Mutating a nanobody against an Actinophytocola ribosomal protein

The target is a sigma 54 modulation/S30EA-like ribosomal protein from Actinophytocola, possibly a single domain of it. The site is a mostly helical surface with an adjoining loop, and the binder is a 122-residue nanobody. All structures and binding effects here are computed, not measured.

Target sequence: MTQVTTDQVPSVQVQTGSGVDPGAIDHALVQLRAVCAGHQVESVRARLTRTATPGGPSTVTGDATAVVRGRSVRVGGTGHCPRASIDQLCDRLAARLQALATPNRGSVTESTKARITRYSM

Starting nanobody: QVQLVESGGGLVQAGASLRLSCAASGSTFDVRRTVMGWYRQAPGKQRELVAAIYFGDGDTNYADSVKGRFTISRDRAKNMVYLQMNSLKPEDTAVYYCNFFSARYSGSSSSWGQGTQVTVSS

In silico complex, binder last:
Amino acid sequence: MTQVTTDQVPSVQVQTGSGVDPGAIDHALVQLRAVCAGHQVESVRARLTRTATPGGPSTVTGDATAVVRGRSVRVGGTGHCPRASIDQLCDRLAARLQALATPNRGSVTESTKARITRYSM
Amino acid sequence: QVQLVESGGGLVQAGASLRLSCAASGSTFDVRRTVMGWYRQAPGKQRELVAAIYFGDGDTNYADSVKGRFTISRDRAKNMVYLQMNSLKPEDTAVYYCNFFSARYSGSSSSWGQGTQVTVSS
């Protein structure tokens, strides 16, 4: 029971595939909820999977889809472990959510110049 | 940079209580997207979430293994987070780490304390 349903808290679901310890789920749920706070996110669905090459290093890949005011936003992250993958995925999601919030603000002709000049996705 | 100082660990008997404290200091952050919490790592195991508290609305999240026994709380005025651990069991033996996370535009603002040992003898 790691999901909270409130007006300001999105529905967050995390699945783990082959090679990923389910113990990473709680960390992912907490981090994703924190990233989404204040951005009118309706839901986030994320999946973590581990891909290994025989005899070589393995990688955890995270893929998430967030629904923000009816729009789907997809982000990914990778890392050597589930926490590293989630950390990168959350960084990218935070950037995408910030970008969406910025364009929805008032007129760009206001004296608040260059509000979007440092904006990147 | 957020710096974290944990305290309150120790050696106790099964059934006892402990209260862990974590002080956060440093840069300002967006309270709405900030979460603090406690993780633990027992020998031979991965670090796992124990409890978290969201600064935006005060809501909490607990690992199933500690629900009803552990309570996370905060003092907003002091940037302090506490973990009250009641009815301690030997399986709660671990190093407990305080974690601070605040989502930022240009990168993760995750910080960890050095950890405090909790040992519960049977």

Numbering is sequential along each chain and follows no antibody scheme. At the start, binder Val35, Ala52, Tyr54 and Asn61 gather around target Val30, while binder Asp57 and Asp59 form salt bridges with target Arg33. The binder's own Arg33 reaches the target loop at Ala37 and His39, and CDR3 adds contacts through Phe101, Ala103 and Tyr105. Each round mutates the working design, meaning the best so far, and is judged against it.

Round 1 tests p.Phe101His, and this variant is predicted to bind far less tightly than the starting design. Binder Phe101 rests against target Gln31, Ala34 and Val35, whereas the histidine variant has no reliable placement on the target. A smaller, more polar ring probably suits this largely nonpolar patch poorly. Phenylalanine stays.

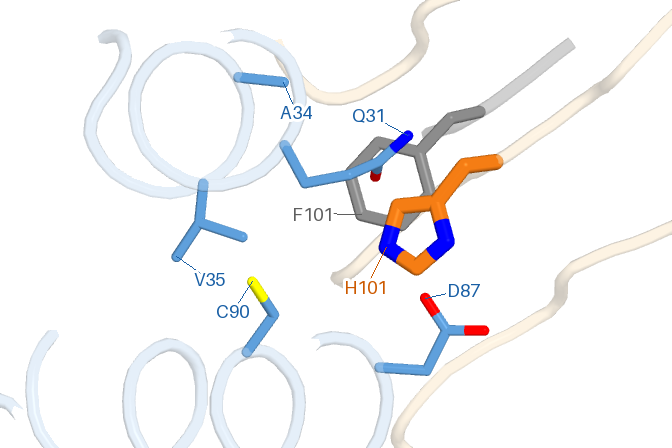
The p.Phe101His site, with the old side chain in gray, the new one in orange, and target residues including Gln31, Ala34 and Val35 in blue. Each close-up shows one of several predicted models, with close polar atoms joined by dashes; the discussion ignores those that don't recur across predictions.

As a result of p.Arg32Phe in round 2, predicted affinity falls sharply. Binder Arg32, in CDR1, only grazes target Ala37 and Gly38, yet no dependable complex emerges with phenylalanine. Such light contacts do not explain so large a loss. The mutation is dropped.

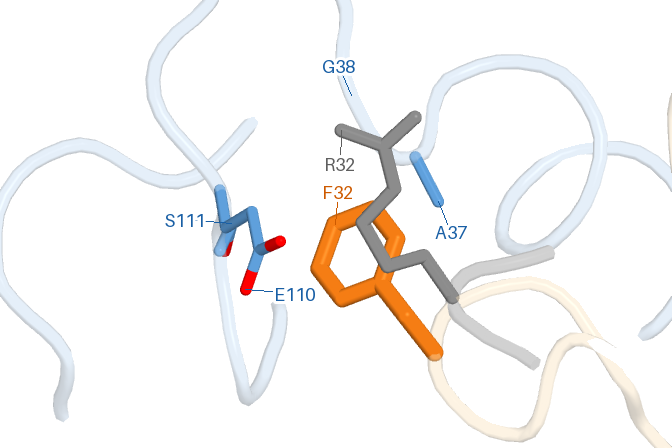
The p.Arg32Phe site with target Ala37, Gly38, Glu110 and Ser111.

In round 3, the model suggests that p.Arg104Asn leaves affinity much lower than before. Binder Arg104, in CDR3, makes only glancing contact with target Ala94, and the variant's position on the target is uncertain. Again the contacts offer no explanation, a reminder that a residue with little direct contact is not always free to change. Arginine stays.

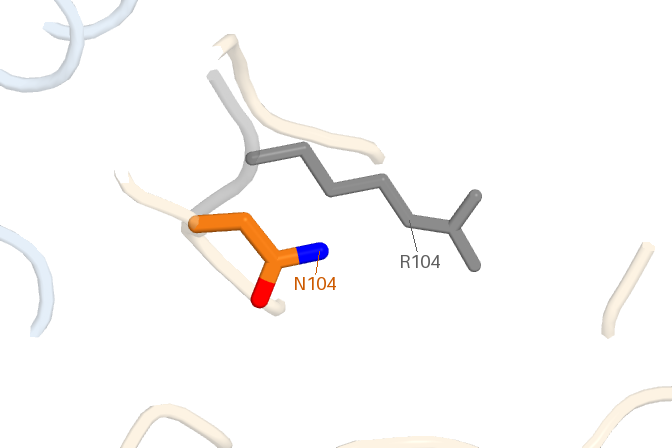
The p.Arg104Asn variant laid onto the earlier pose, with no target residue close enough to draw.

Swap in p.Ser110Arg for round 4, and the nanobody is expected to bind more strongly. Binder Ser110 has no steady partner on the target. Arginine reaches from CDR3 to form salt bridges with target Asp87 and Asp91, and it also lies against Asp87 and hydrogen-bonds to its backbone. Its length and positive charge appear to recruit an acidic patch that serine leaves unused. This variant becomes the working design.

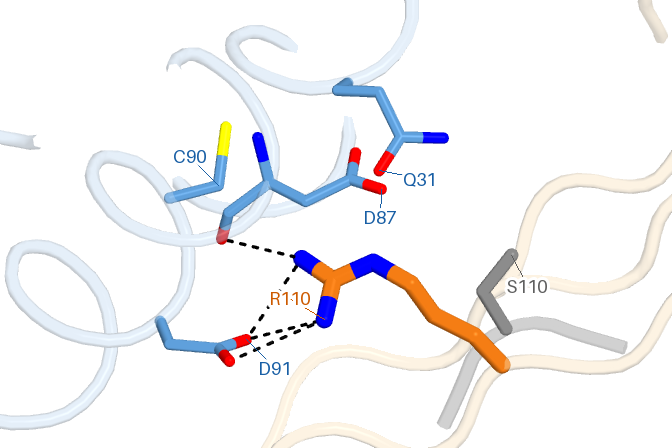
The p.Ser110Arg site with target Gln31, Asp87, Cys90 and Asp91.

Round 5 tests p.Tyr54Ile, which is computed to bind far less tightly than the working design. Binder Tyr54, in CDR2, covers target Val30, Arg33 and Ala34 and hydrogen-bonds to the Val30 backbone. With isoleucine, the model settles on no clear binding arrangement. A short, branched side chain probably cannot cover this stretch of helix as a flat ring does, even though it is hydrophobic. Tyrosine is retained.

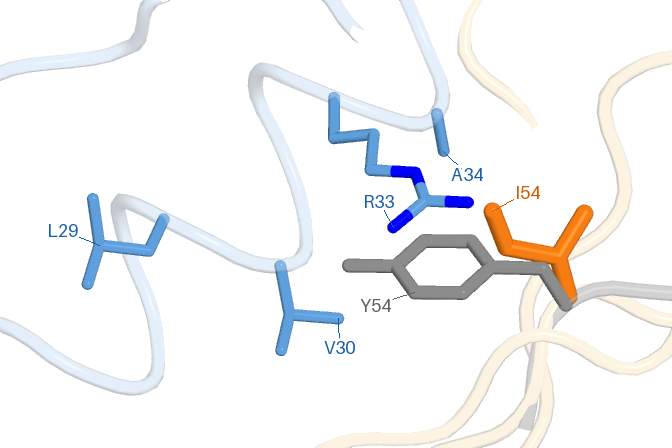
The p.Tyr54Ile variant laid onto the earlier pose, with target Val30, Arg33 and Ala34.

With p.Phe101Tyr in round 6, modelled affinity drops steeply. The variant cannot be placed with confidence, so the fate of the ring's contacts with target Gln31, Ala34 and Val35 is unknown. Tyrosine adds only a hydroxyl, but burying one without a partner is costly. Together with the histidine result, this suggests a snug spot that prefers a nonpolar ring. The working design is unchanged.

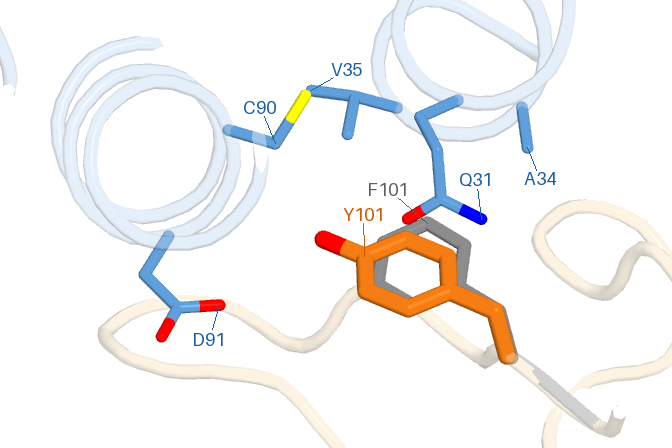
The p.Phe101Tyr variant laid onto the earlier pose, with target Gln31, Ala34 and Val35.

For round 7, the model indicates that p.Tyr105Trp leaves affinity far lower. Binder Tyr105 leans on target Gln98, while the tryptophan variant yields no trustworthy complex. The larger double ring may be too bulky where CDR3 passes this helix, and it is not carried forward.

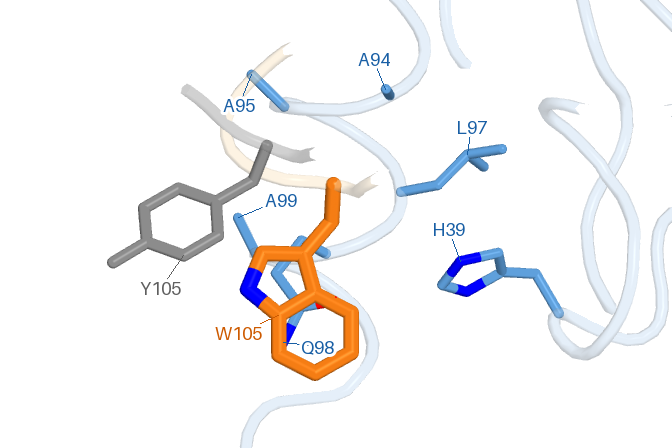
The p.Tyr105Trp variant laid onto the earlier pose, with target residues including Ala94, Ala95 and Gln98.

Introduce p.Gly107Arg in round 8, and the nanobody is predicted to bind about as well as the working design. Binder Gly107 has no lasting target contact, and arginine merely brushes target Asp91. Elsewhere, binder Gln46 gains a contact with target Asp21. A positive charge near an acidic patch seems to add little when no salt bridge forms. Glycine stays.

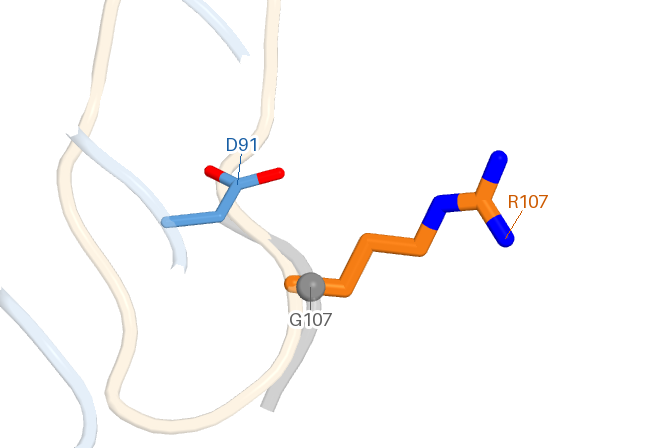
The p.Gly107Arg site with target Asp91.

The p.Arg110Gln variant of round 9 is predicted to bind less tightly than the working design. Glutamine hydrogen-bonds to target Gln31 but gives up the salt bridges to target Asp87 and Asp91, along with the packing and backbone bond at Asp87. Binder Arg33 gains contact with target His39. Since glutamine is also fairly long and polar, the comparison points to charge as an important part of arginine's contribution. Arg110 remains.

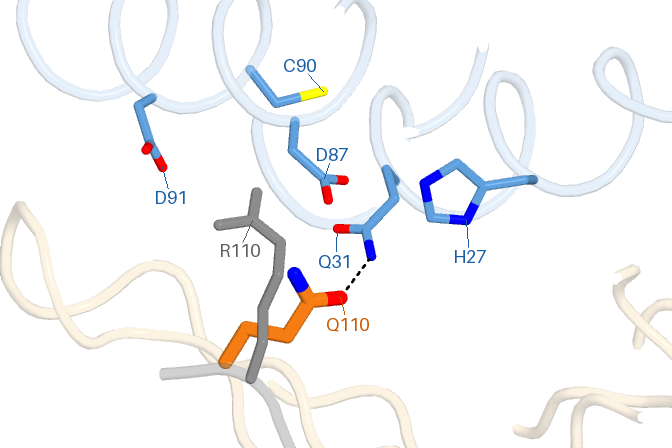
The p.Arg110Gln site with target residues including Gln31, Asp87 and Asp91.

As a result of p.Asp57Glu + p.Gly107Glu + p.Ser108Lys in round 10, computed affinity decreases greatly. Beforehand, binder Asp57 pairs with target Arg33, binder Ser108 hydrogen-bonds to target Asp91, and binder Gly107 has no steady partner. Afterward, there is no reliable structure to inspect. Longer side chains may upset both polar contacts, and the glutamate at 107 may be repelled by the acidic patch, but these effects cannot be separated. None of the three is kept.

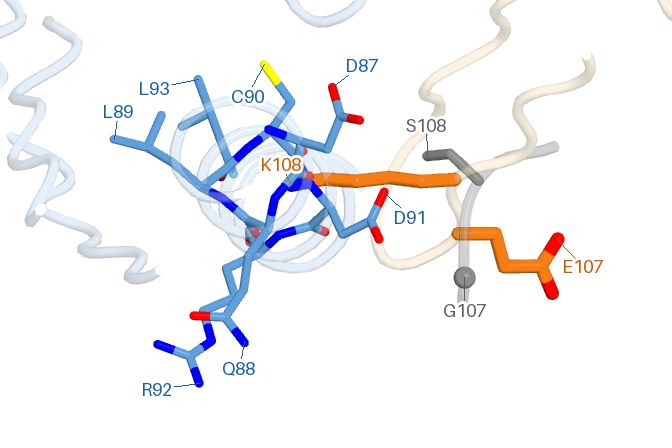
The p.Gly107Glu + p.Ser108Lys sites laid onto the earlier pose, with target Asp87 through Leu93.

In round 11, the model suggests that p.Tyr105Gly leaves affinity higher than before. The ring that rests on target Gln98 disappears, and glycine only skims target Ala94, Ala95 and Gln98. Binder Arg33 gains a hydrogen bond to the backbone of target Ala37 and contact with His39, while binder Tyr54 loses its bond to target Val30 and its contact with Ala34. Less bulk or a more flexible backbone may let CDR3 settle more comfortably, which would also fit the tryptophan result. Gly105 joins Arg110 in the working design.

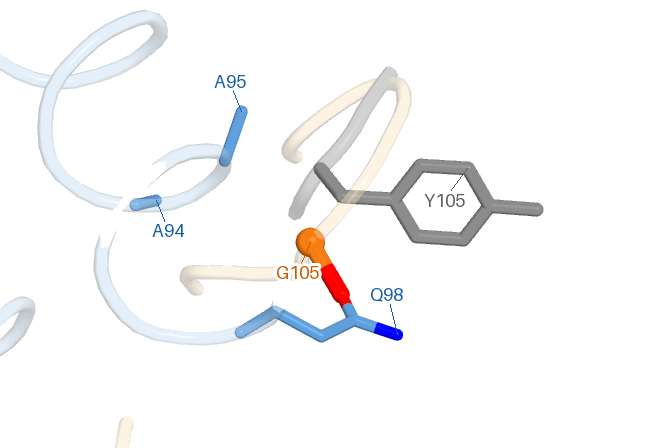
The p.Tyr105Gly site with target Ala94, Ala95 and Gln98.

Swap in p.Val35Tyr for round 12, and the prediction is a weaker binder. Binder Val35, in CDR1, touches target Val30 and Ala34. Tyrosine keeps both and adds target Gln31, but the nanobody shifts. Binder Arg33 trades its bond to the target Ala37 backbone and its packing against His39 for a hydrogen bond to His39, and binder Tyr54 regains its bond to target Val30. In these surroundings, making room for the ring may cost more than the added contact returns. The variant is set aside.

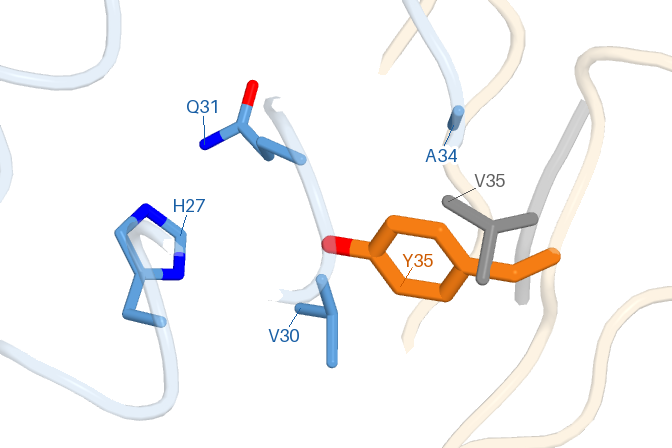
The p.Val35Tyr site with target His27, Val30, Gln31 and Ala34.

Round 13 tests p.Val31Ile + p.Gly105Tyr + p.Arg110Gln, a variant expected to bind far less tightly than the working design. Binder position 31 has no steady target contact with either side chain, and binder Tyr105 returns to target Gln98. Binder Gln110 hydrogen-bonds to target Gln31 and Asp87 but cannot form the salt bridges. New contacts from binder Arg33, Tyr54 and Ser108 apparently do not compensate. The loss agrees with the single mutations at 105 and 110, while the part played by Ile31 is unknown. The working design stands.

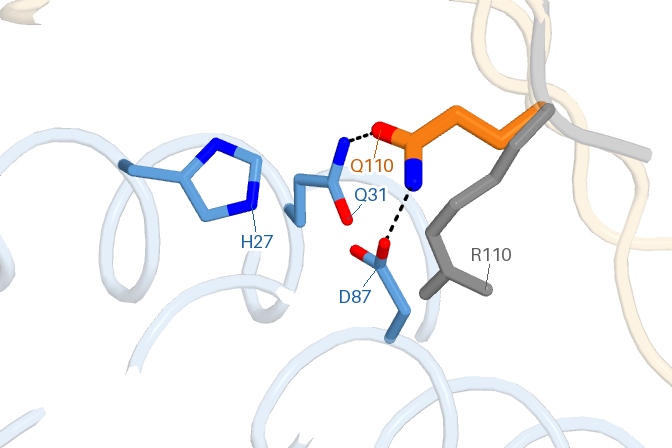
The p.Arg110Gln site with target His27, Gln31 and Asp87, the old binder laid onto the new pose.

As a result of p.Val35Tyr + p.Tyr54Phe + p.Asp59Ser in round 14, predicted affinity increases. Binder Tyr35 covers target Val30, Gln31 and Ala34, and this time it also hydrogen-bonds to Gln31. Binder Phe54 keeps the ring against target Val30 and Arg33 and adds Ala34. At binder position 59, serine replaces aspartate's packing and salt bridge with a hydrogen bond to the same target Arg33. Binder Leu49 also gains contact with target His27, and binder Asn61 bonds to target Asp26.

Tyr35 is unfavorable alone, so its neighbors seem to matter. Trimming positions 54 and 59 may let the ring fit without displacing the nanobody, although no single mutation can take the credit. All three enter the working design.

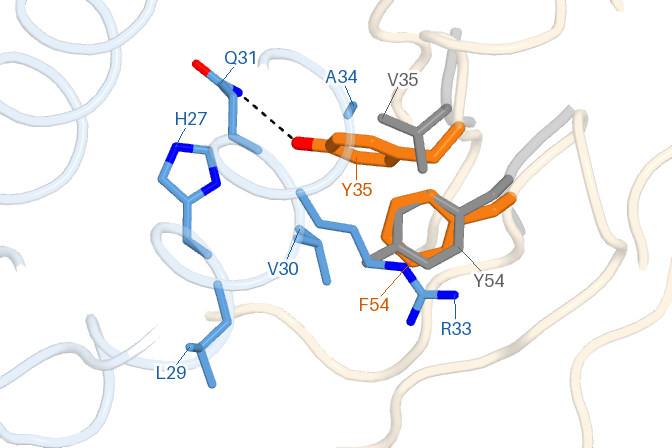
The p.Val35Tyr + p.Tyr54Phe sites with target residues including Val30, Gln31, Arg33 and Ala34.

For round 15, the model indicates that p.Tyr35Gln + p.Phe54Leu + p.Ser108Lys leaves affinity much lower. Binder Gln35 still touches target Val30 and Ala34 and bonds to Gln31, adding a bond to the Val30 backbone. Binder Leu54, however, reaches only target Ala34, and binder Lys108 loses serine's hydrogen bond to target Asp91 despite its complementary charge. The nanobody shifts: its Asn61 gains a bond to target Arg33, but its Asp57 loses the salt bridge there, and its Arg33 and Leu49 lose packing against target Ala37 and His27, respectively. Removing both rings plausibly loosens the fit, though the lysine may share responsibility. The set is dropped.

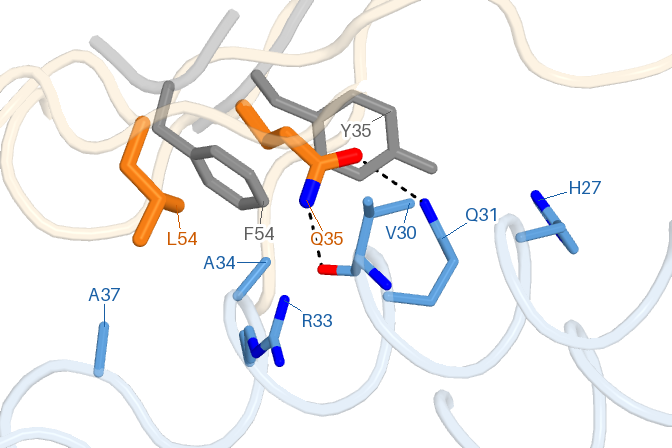
The p.Tyr35Gln + p.Phe54Leu sites with target residues including Val30, Gln31, Arg33 and Ala34.

Introduce p.Phe54Asp in round 16, and the nanobody is modelled as a far weaker binder. Phenylalanine spans target Val30, Arg33 and Ala34, whereas the aspartate variant finds no convincing position. An acid might seem a natural partner for target Arg33, but it probably leaves the nonpolar surface uncovered and places a charge against it. Phe54 stays.

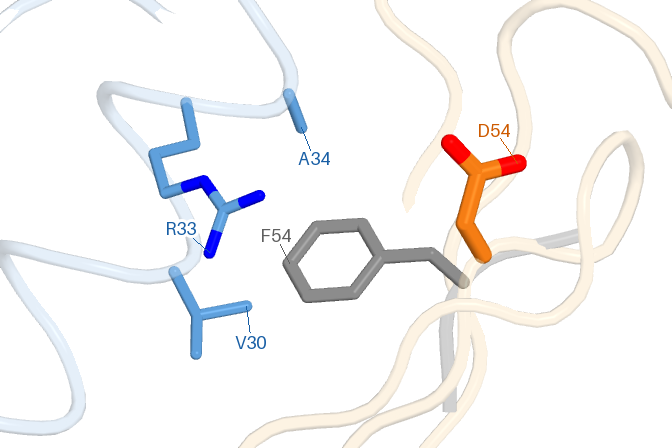
The p.Phe54Asp site with target Val30, Arg33 and Ala34.

Round 17 tests p.Tyr35Val + p.Gly105Tyr + p.Arg110Ser, and this variant is predicted to bind far less tightly than the working design. Each mutation restores a starting residue. Binder Val35 touches only target Val30, binder Tyr105 rests on target Gln98 in place of the backbone hydrogen bond that glycine now makes there, and binder Ser110 loses all of arginine's contacts with target Gln31, Asp87 and Asp91. The nanobody moves, and its Asn61 loses the bond to target Asp26. Phe54 and Ser59 are evidently not enough by themselves, and the reversions are not adopted.

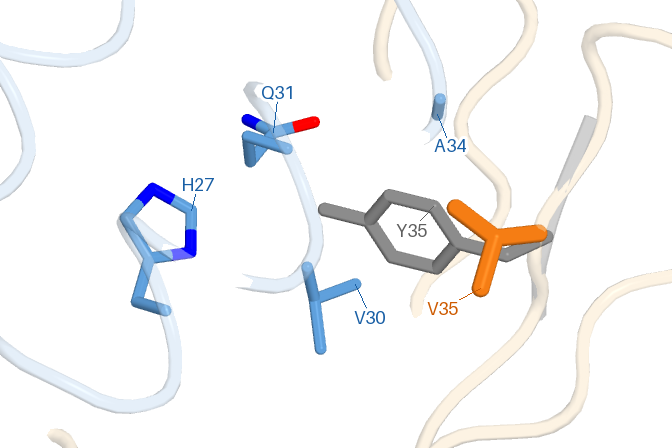
The p.Tyr35Val site with target His27, Val30, Gln31 and Ala34.

The best design overall comes from round 14 and carries p.Val35Tyr + p.Tyr54Phe + p.Asp59Ser + p.Tyr105Gly + p.Ser110Arg. It is predicted to bind far better than the starting nanobody, and its interface is modelled with confidence.

Final nanobody: QVQLVESGGGLVQAGASLRLSCAASGSTFDVRRTYMGWYRQAPGKQRELVAAIFFGDGSTNYADSVKGRFTISRDRAKNMVYLQMNSLKPEDTAVYYCNFFSARGSGSSRSWGQGTQVTVSS

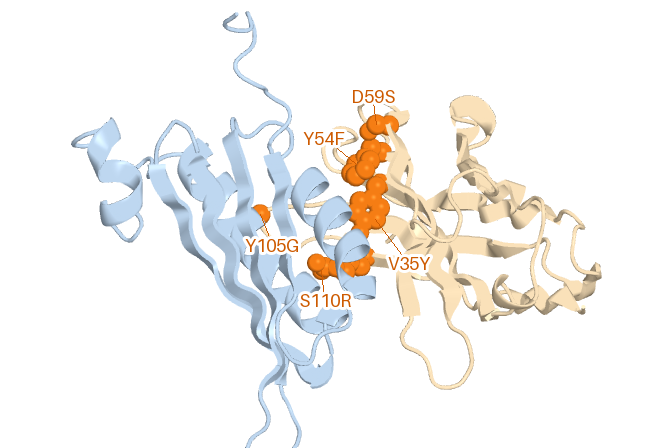
The final complex, with the target in pale blue, the binder in pale orange, and side chains that differ from the start as orange spheres.

The predictions favor a binder that covers the target's nonpolar Val30, Ala34 and Val35 with aromatic rings. That means phenylalanine at binder position 101, a ring at 54, and tyrosine at 35 when Phe54 and Ser59 accompany it. Around this core they favor well-placed polar partners: binder Arg110 for target Asp87 and Asp91, binder Ser108 for target Asp91, and binder Asp57 and Ser59 for target Arg33. At binder position 105, beside target Gln98, they prefer glycine to a large ring.

On the binder, the predictions argue against polar rings at 101, aliphatic or acidic side chains at 54, bulk at 105, and loss of the positive charge at 110. They also favor keeping Arg32 and Arg104, despite their faint contacts, and they show no reward for a positive charge that sits near the target's acidic patch without pairing with it.